Scientist: The target is a bacterial metallopeptidase family protein.

Its sequence is: MAATDFDQLVKRALKRIPAEFREIMQRENIAVVVLDWPDPQLVEEVLGDKTDLLYGLFTGIPLPDRQTQDMELPNIIHLFRGPLEQDFPAPGELEREVAITLFHEIGHFMGMDEETLEKRGYG

The starting minibinder is: MKKLTLEEKLEFFRQYGQVIYELLKEMLEQGKSKEVLVKAFIRDYGRAQKSIPKGKVEDLEETARKVADRVIEEANQ

Computed backbone of the complex, before any changes:
């Protein structure tokens, strides 16, 4: 898919996210930046296995952790077009998975994983 | 800004699951098998399940199969 077509698909995907979360993105100036592929070292750092497919990544300070002095740090959700198109070549599926990916990364911004229990050998 | 309450986190995951449900419906309309739907759910919901407070997590595969069955049932209705 051409880059401009993917950008339009991302705009449509944003409309699939519940409005209250889109409003958070606007209010908190969360940018969406499209990249073709993640750096394999980044994939290993985030997923623990550089052969996994990383669809998106939030960078910045999650909302519950923000302090006044943090407001100059960029809030960016990165989307990785290559992995997404590889796993979801059908446009309707791609649009929906992009929405899922964006929503998941909004969850990271909101601190959803802050109290996640560890899964390292016990439950 | 205060941390989200448990109820707010549960509502987030309910809405997140609904967005995934729409993907599964699209995949079924595209002719994908139940097993493909199950794998897609496990991939997308499994990423988010790591953020859910413990103790209430159902077997992800069992949940995925229930959701896929529901998608297929609704399509047949």
């Amino acid at each position: 898919m051409a880059a401009t077509d993917f950008d339009q698909l991302v705009k449509r995907a944003l409309k699939r996210i519940p409005a209250e979360f889109r409003e958070i993105m606007q209010r908190e100036n969360i940018a969406v930046v499209v990249l073709d592929w993640p750096d394999p070292q980044l994939v290993e750092e985030v997923l623990g296995d550089k052969t996994d497919l990383l669809y998106g990544l939030f960078t910045g300070i999650p909302l519950p952790d923000r302090q006044t002095q943090d407001m100059e740090l960029p809030n960016i959700i990165h989307l990785f077009r290559g992995p997404l198109e590889q796993d979801f070549p059908a446009p309707g599926e791609l649009e929906r998975e992009v929405a899922i990916t964006l929503f998941h990364e909004i969850g990271h911004f909101m601190g959803m994983d802050e109290e996640t229990l560890e899964k390292r050998g016990y439950g | 800004m205060k941390k989200l309450t448990l109820e707010e986190k549960l509502e987030f995951f309910r809405q997140y699951g609904q967005v995934i449900y729409e993907l599964l419906k699209e995949m079924l309309e595209q002719g994908k098998s139940k097993e493909v739907l199950v794998k897609a759910f496990i991939r997308d919901y499994g990423r988010a399940q790591k953020s859910i407070p413990k103790g209430k997590v159902e077997d992800l595969e069992e949940t995925a199969r229930k959701v896929a069955d529901r998608v297929i049932e609704e399509a047949n209705q």

All structures and binding outcomes here are computed rather than measured.

The first step is Gln30→Glu, in the binder's first helix, where the glutamine only grazes target Glu93. Is the variant expected to keep, gain or lose binding?

Colleague: It is likely to lose binding, and its placement on the target becomes uncertain. Repulsion between the new carboxylate and Glu93 may be responsible. The starting design remains the current lead.

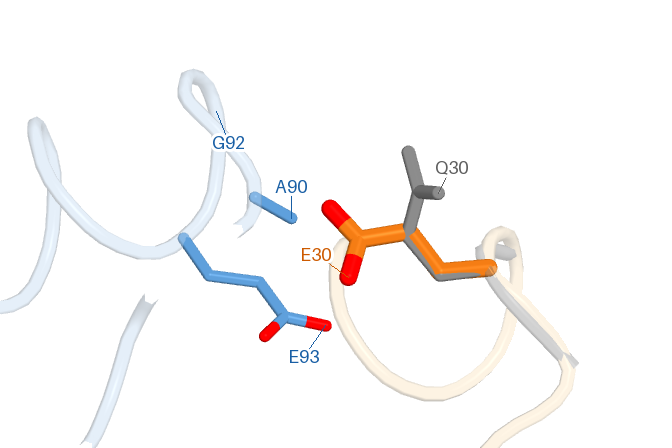
Gln30→Glu overlaid on the earlier pose near target Ala90, Gly92 and Glu93, with the old side chain gray, the new one orange and target residues blue. The close-ups each come from a single predicted structure, whose polar contacts are dashed; some don't hold up in repeat predictions, and the text doesn't count them.

Scientist: Binder Lys32, in a loop, forms a salt bridge with target Glu93. Would you expect Lys32→Arg to destabilise the complex?

Colleague: Yes, severely, and no reliable binding mode emerges. The charge is conserved, so perhaps arginine's broader tip fits poorly here. Lysine stays.

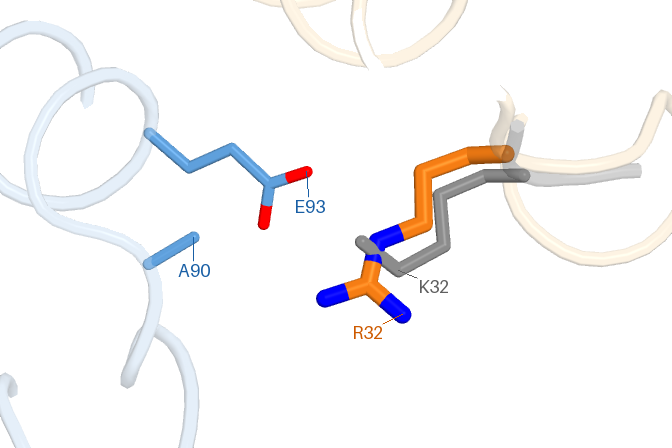
Lys32→Arg overlaid on the earlier pose near target Ala90 and Glu93.

Scientist: Lys50, in the binder's second helix, has a backbone hydrogen bond with target Thr116. Would Lys50→Ser leave binding unaffected?

Colleague: No, predicted binding drops sharply, and the binder cannot be placed with confidence. Serine could make the same backbone bond, so that contact does not explain the loss.

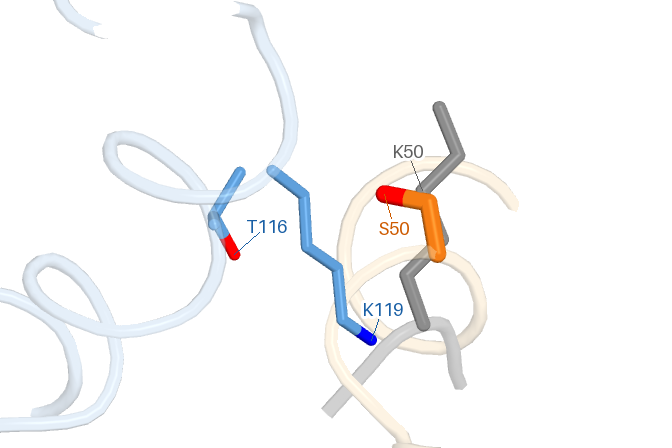
Lys50→Ser beside target Thr116 and Lys119.

Scientist: Leu23, in the binder's first helix, rests against target Phe88, Glu93, Arg96 and Ile100. Does Leu23→Phe weaken or strengthen the association?

Colleague: It is predicted to strengthen it, and becomes the current lead. The binder shifts, with the ring against target Arg16, Arg96, Ala99 and Ile100. Binder Gln15 gains a hydrogen bond to target Glu20 and trades Phe103 for Phe21, while binder Val19 moves from target Ile100 to Pro18. The larger hydrophobic side chain probably fills this site better, though the rearrangement may also contribute.

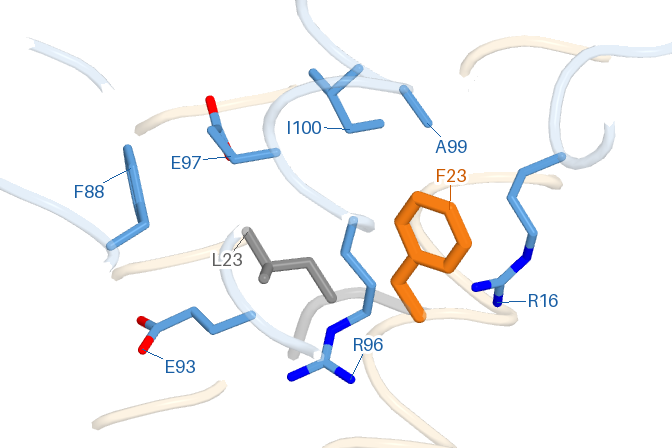
Leu23→Phe among target Arg16, Phe88, Glu93, Arg96, Ala99 and Ile100.

Scientist: Ile52, in a binder loop, has no lasting contact with the target. How does Ile52→Phe bind compared with the current lead?

Colleague: Much more tightly, by prediction, so the lead now carries both Phe23 and Phe52. The new ring lies against target His104, Gly107, His108, Met112 and Asp113. Binder Ser51 also gains a hydrogen bond to target His104, and binder Lys9 a salt bridge to target Glu114. A long, flat ring plausibly reaches a surface that isoleucine cannot, with the glycine leaving room for a close approach.

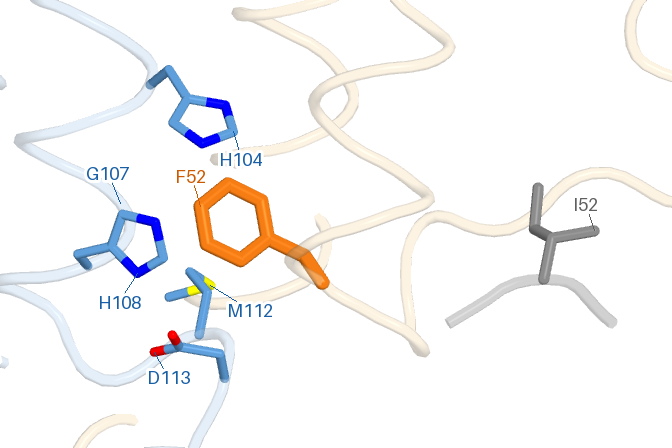
Ile52→Phe by target His104, Gly107, His108, Met112 and Asp113, with the old binder overlaid on the new pose.

Scientist: Nearby in the loop, binder Lys54 also lacks a steady partner. Should Lys54→Tyr keep, gain or lose binding?

Colleague: It is likely to keep about the same binding, and is not carried forward. The tyrosine only brushes target Met112, probably burying too little surface to matter. A salt bridge from binder Lys32 to target Glu93 appears without evident benefit.

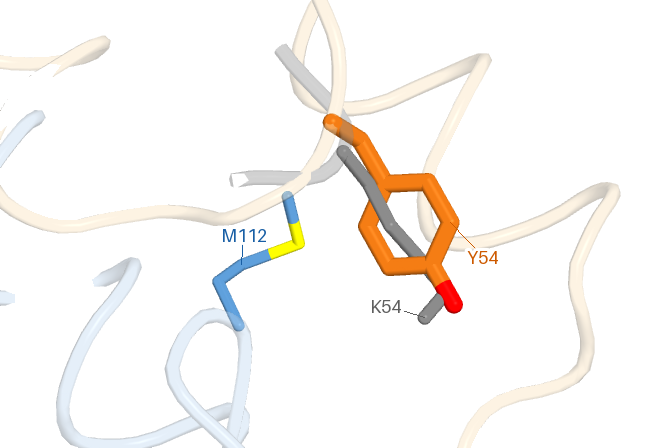
Lys54→Tyr near target Met112.

Scientist: Gln15, in the binder's first helix, touches target Pro18, Phe21 and Phe103 and hydrogen-bonds to Glu20. Would Gln15→Leu destabilise the complex?

Colleague: Yes, the complex is likely destabilised. Leucine retains the nonpolar contacts but cannot form the hydrogen bond, which suggests that the amide matters.

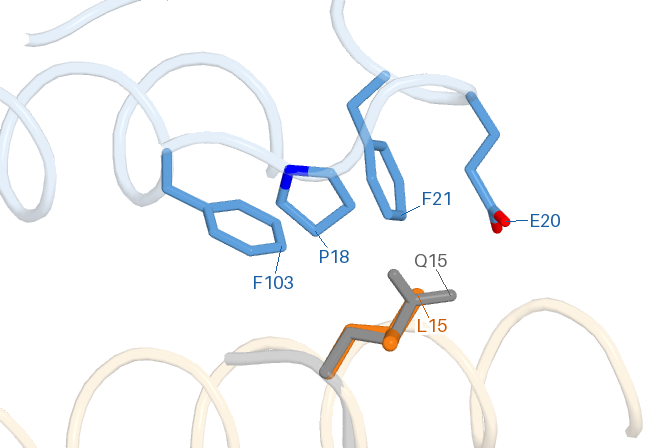
Gln15→Leu among target Pro18, Glu20, Phe21 and Phe103.

Scientist: Is it true that Gln15→Ile, replacing that same hydrogen-bonding glutamine, would leave binding unaffected?

Colleague: No, modelled binding falls steeply. Isoleucine also keeps the packing and loses the bond to target Glu20. Binder Val19 loses target Phe103, although binder Tyr16 gains contact with target Ile100 and a hydrogen bond to His104. Branching next to the helix backbone may explain why it fares worse than leucine. Glutamine stays.

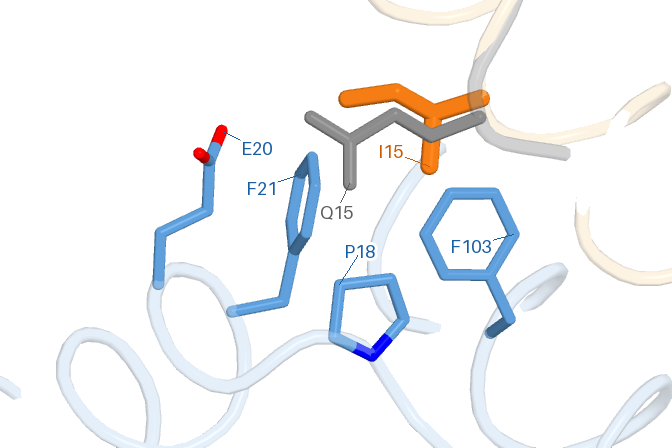
Gln15→Ile among target Pro18, Glu20, Phe21 and Phe103.

Scientist: Ser51, in the binder's second helix, hydrogen-bonds to target His104. Does Ser51→Tyr weaken or strengthen the association?

Colleague: It weakens it greatly in the prediction. Tyrosine leans on target His104 and His108, but the hydrogen bond is gone. A small polar group seems to suit this spot better than a bulky ring.

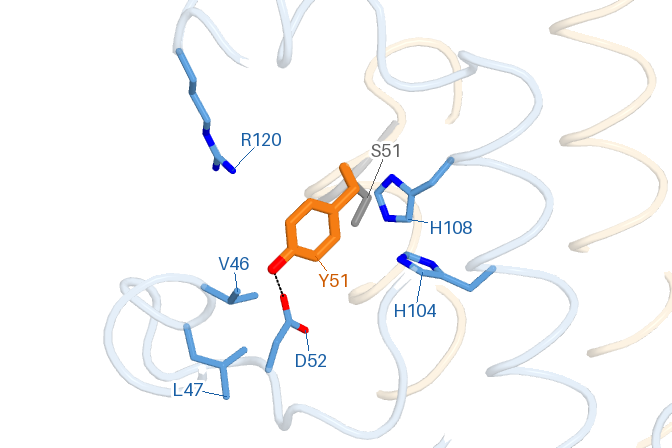
Ser51→Tyr with nearby target residues, including His104 and His108.

Scientist: Binder Phe52 covers the target patch around His104, Gly107 and Met112. How does Phe52→Lys compare with the current lead?

Colleague: It is expected to bind far more weakly. Lysine finds no steady partner, and binder Ser51 loses its bond to target His104. Like the original isoleucine, it apparently cannot supply the broad face this patch favors.

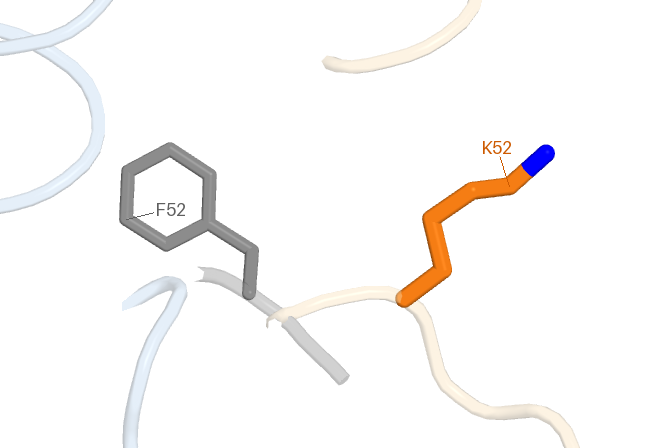
Phe52→Lys with the old binder overlaid on the new pose and no target residue close enough to draw.

Scientist: Arg70, in the binder's third helix, makes no regular target contact. Is Arg70→Glu expected to keep, gain or lose binding?

Colleague: Likely to keep it. Glutamate does not engage the target either, which is presumably why reversing the charge matters so little. The current lead is unchanged.

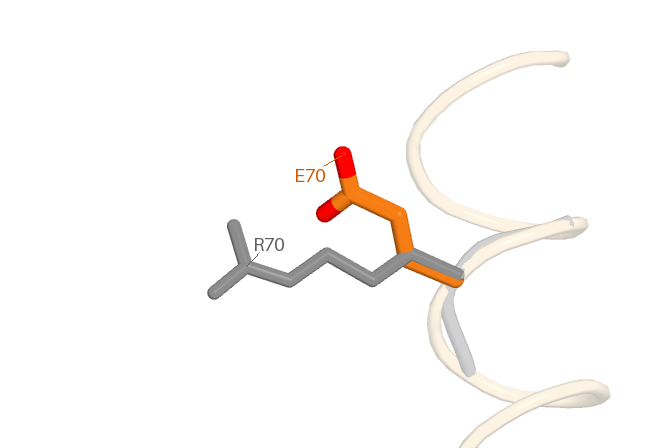
Arg70→Glu, with no target residue close enough to draw.

Scientist: Asp44, in the binder's second helix, touches target Ile100 and sits near the like-charged Glu97. Would you expect Asp44→Glu to destabilise the complex?

Colleague: Yes, stability likely falls. Glutamate has the same neighbours, so the contacts give no clear reason. Its extra length might aggravate the repulsion.

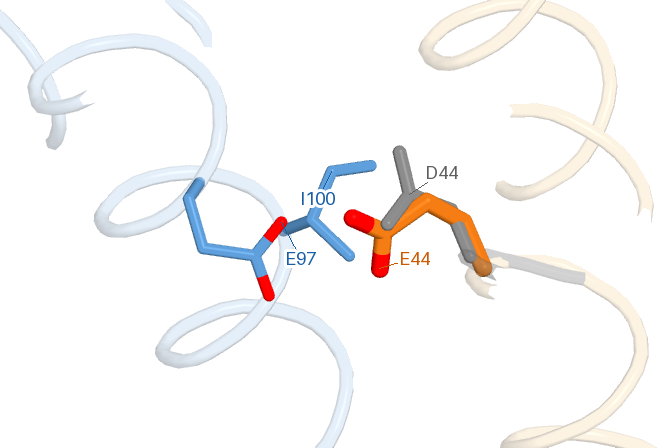
Asp44→Glu beside target Glu97 and Ile100.

Scientist: Binder Phe23 sits against target Arg16, Arg96, Ala99 and Ile100. Would Phe23→Asp leave binding unaffected?

Colleague: No, predicted binding drops heavily, with no dependable docking arrangement. Despite the nearby arginines, a negative charge appears to be no substitute for hydrophobic bulk.

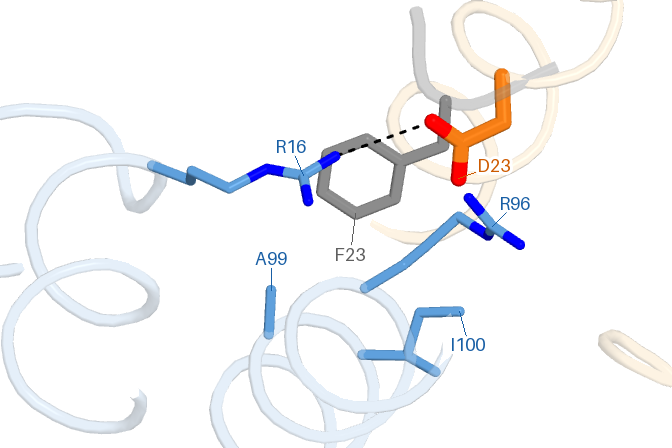
Phe23→Asp among target Arg16, Arg96, Ala99 and Ile100.

Scientist: And does Phe23→Val, at that same site, weaken or strengthen the association?

Colleague: It is predicted to weaken it greatly. Valine reaches only target Arg96, and the links from binder Gln15 to target Glu20 and from binder Lys9 to target Glu114 disappear. Together with leucine's result, this suggests the position needs size as well as hydrophobicity. Phenylalanine stays.

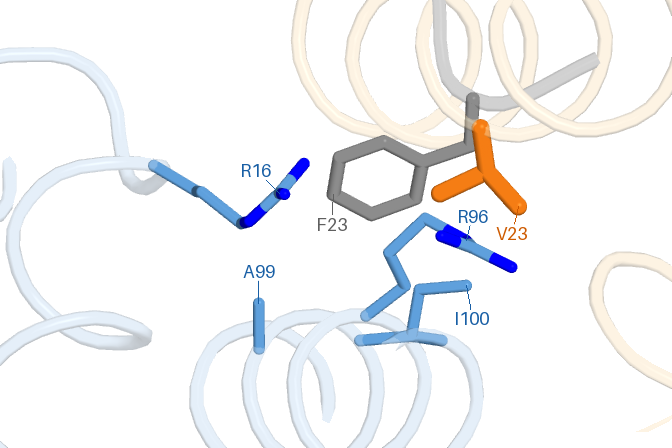
Phe23→Val among target Arg16, Arg96, Ala99 and Ile100.

Scientist: Phe13, in the binder's first helix, touches target Met112. Describe how Phe13→Met binds compared with the current lead.

Colleague: More tightly, as modelled, so it becomes the current lead. Methionine still touches Met112. Binder Lys3 gains contact with target Pro64, while binder Lys9 loses target Glu114 and binder Gln15 loses target Phe103. A flexible chain may settle against Met112 more easily, but the contacts do not clearly explain the gain.

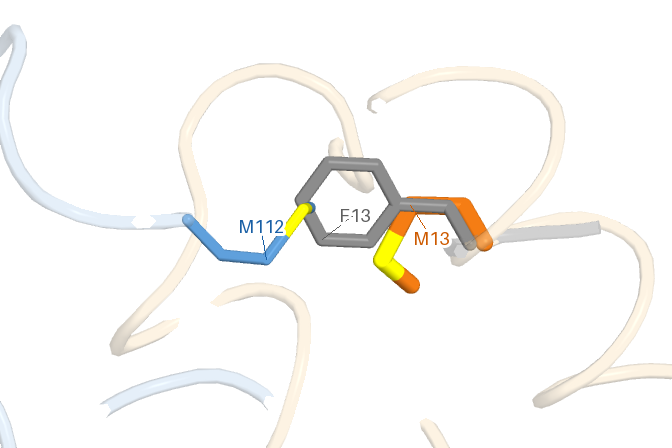
Phe13→Met beside target Met112.

Scientist: Tyr16, on the same binder helix, lies against target Phe103 and His104. Should Tyr16→Lys keep, gain or lose binding?

Colleague: It is likely to lose a great deal. Lysine only skims target Ile100, Phe103 and His104, and the binder shifts. Its Phe12 loses target Met110, and its Phe52 loses target His104 and Gly107. The tyrosine ring may therefore help seat the other aromatic side chains.

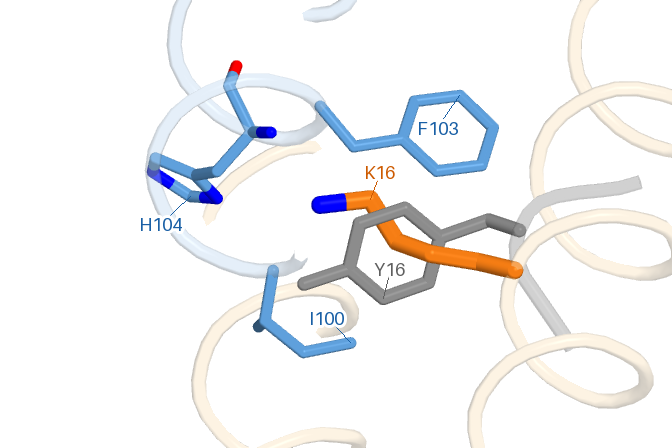
Tyr16→Lys near target Ile100, Phe103 and His104.

Scientist: Leu4, in the binder's opening loop, contacts target Met110 and Met112. Would Leu4→Met destabilise the complex?

Colleague: No, stability likely stays about the same. Methionine keeps both partners, so either hydrophobic chain seems adequate. The current lead retains leucine.

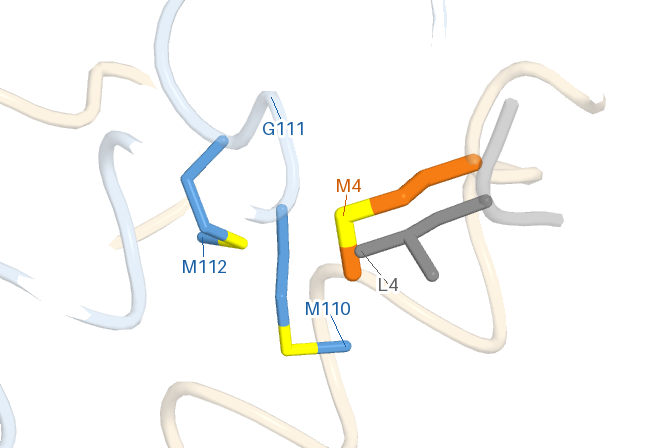
Leu4→Met beside target Met110, Gly111 and Met112.

Scientist: Phe12, in the binder's first helix, nestles among target Phe21, Phe103, Gly107, Met110 and Met112. Is it true that Phe12→Tyr would leave binding unaffected?

Colleague: Yes, predicted binding is essentially unaffected, and phenylalanine stays. Tyrosine hydrogen-bonds to the backbone of target Phe103 and Gly107 and keeps the packing, except with Met110. The new bonds may only repay the cost of taking a hydroxyl out of water.

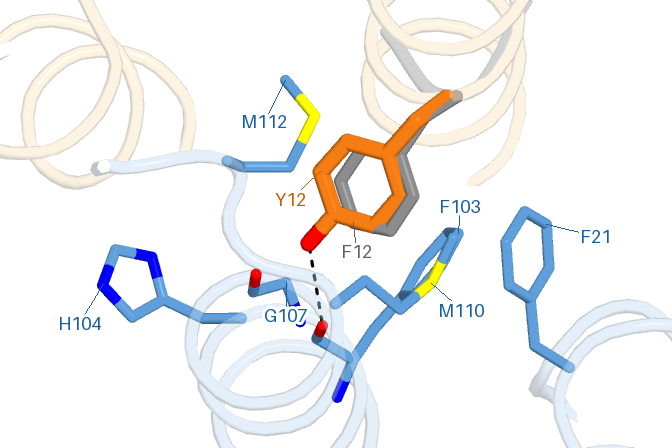
Phe12→Tyr among target Phe21, Phe103, Gly107, Met110 and Met112.

Scientist: Met1, at the binder's tip, lightly brushes target Pro64. Does Met1→Trp weaken or strengthen the association?

Colleague: Neither, by prediction, so it is not kept. Tryptophan rests on target Leu63, but a contact from a probably mobile chain end may add little.

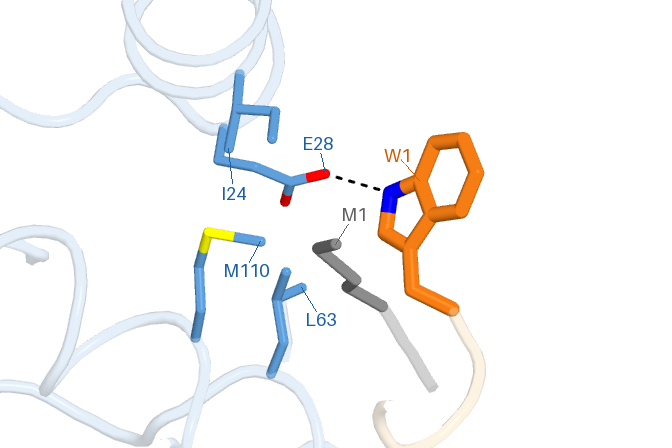
Met1→Trp near target Ile24, Glu28, Leu63 and Met110.

Scientist: Which design ranks best overall?

Colleague: The one carrying the mutations Phe13→Met/Leu23→Phe/Ile52→Phe. It is predicted to bind far better than the start, and its interface is modelled with confidence.

Its sequence is: MKKLTLEEKLEFMRQYGQVIYEFLKEMLEQGKSKEVLVKAFIRDYGRAQKSFPKGKVEDLEETARKVADRVIEEANQ

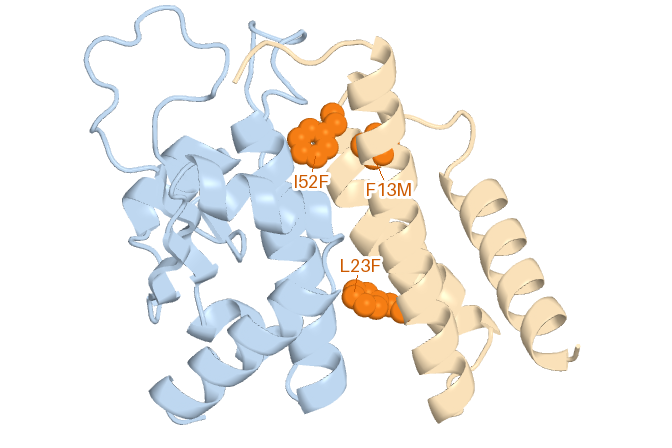
The whole final complex, with the target pale blue, the binder pale orange and the side chains of Phe13→Met/Leu23→Phe/Ile52→Phe as orange spheres.

Scientist: What does this target want from a binder?

Colleague: The predictions favor aromatic side chains along the target helix running from Arg96 to His108. Binder Phe23 covers target Ala99 and Ile100, binder Tyr16 meets Phe103 and His104, and binder Phe52 lies over Gly107 and His108. Binder position 12 accepts phenylalanine or tyrosine. Around target Met112, the binder does well with leucine or methionine at 4, and better with methionine than phenylalanine at 13.

They also favor particular polar partners: binder Gln15 for target Glu20, and a small serine at binder 51 for target His104. In the final model, binder Glu26 pairs with target Arg16 and Arg96, and binder Arg43 and Arg47 with target Glu97, though no step tests those salt bridges.

On the binder, the predictions argue against small or charged replacements at 23, lysine at 16 or 52, trading the hydrogen bonds at 15 or 51 for packing alone, and glutamate at 30 or 44, near the target's acidic residues. They also favor keeping Lys32 and Lys50, although the contacts leave the reasons unclear.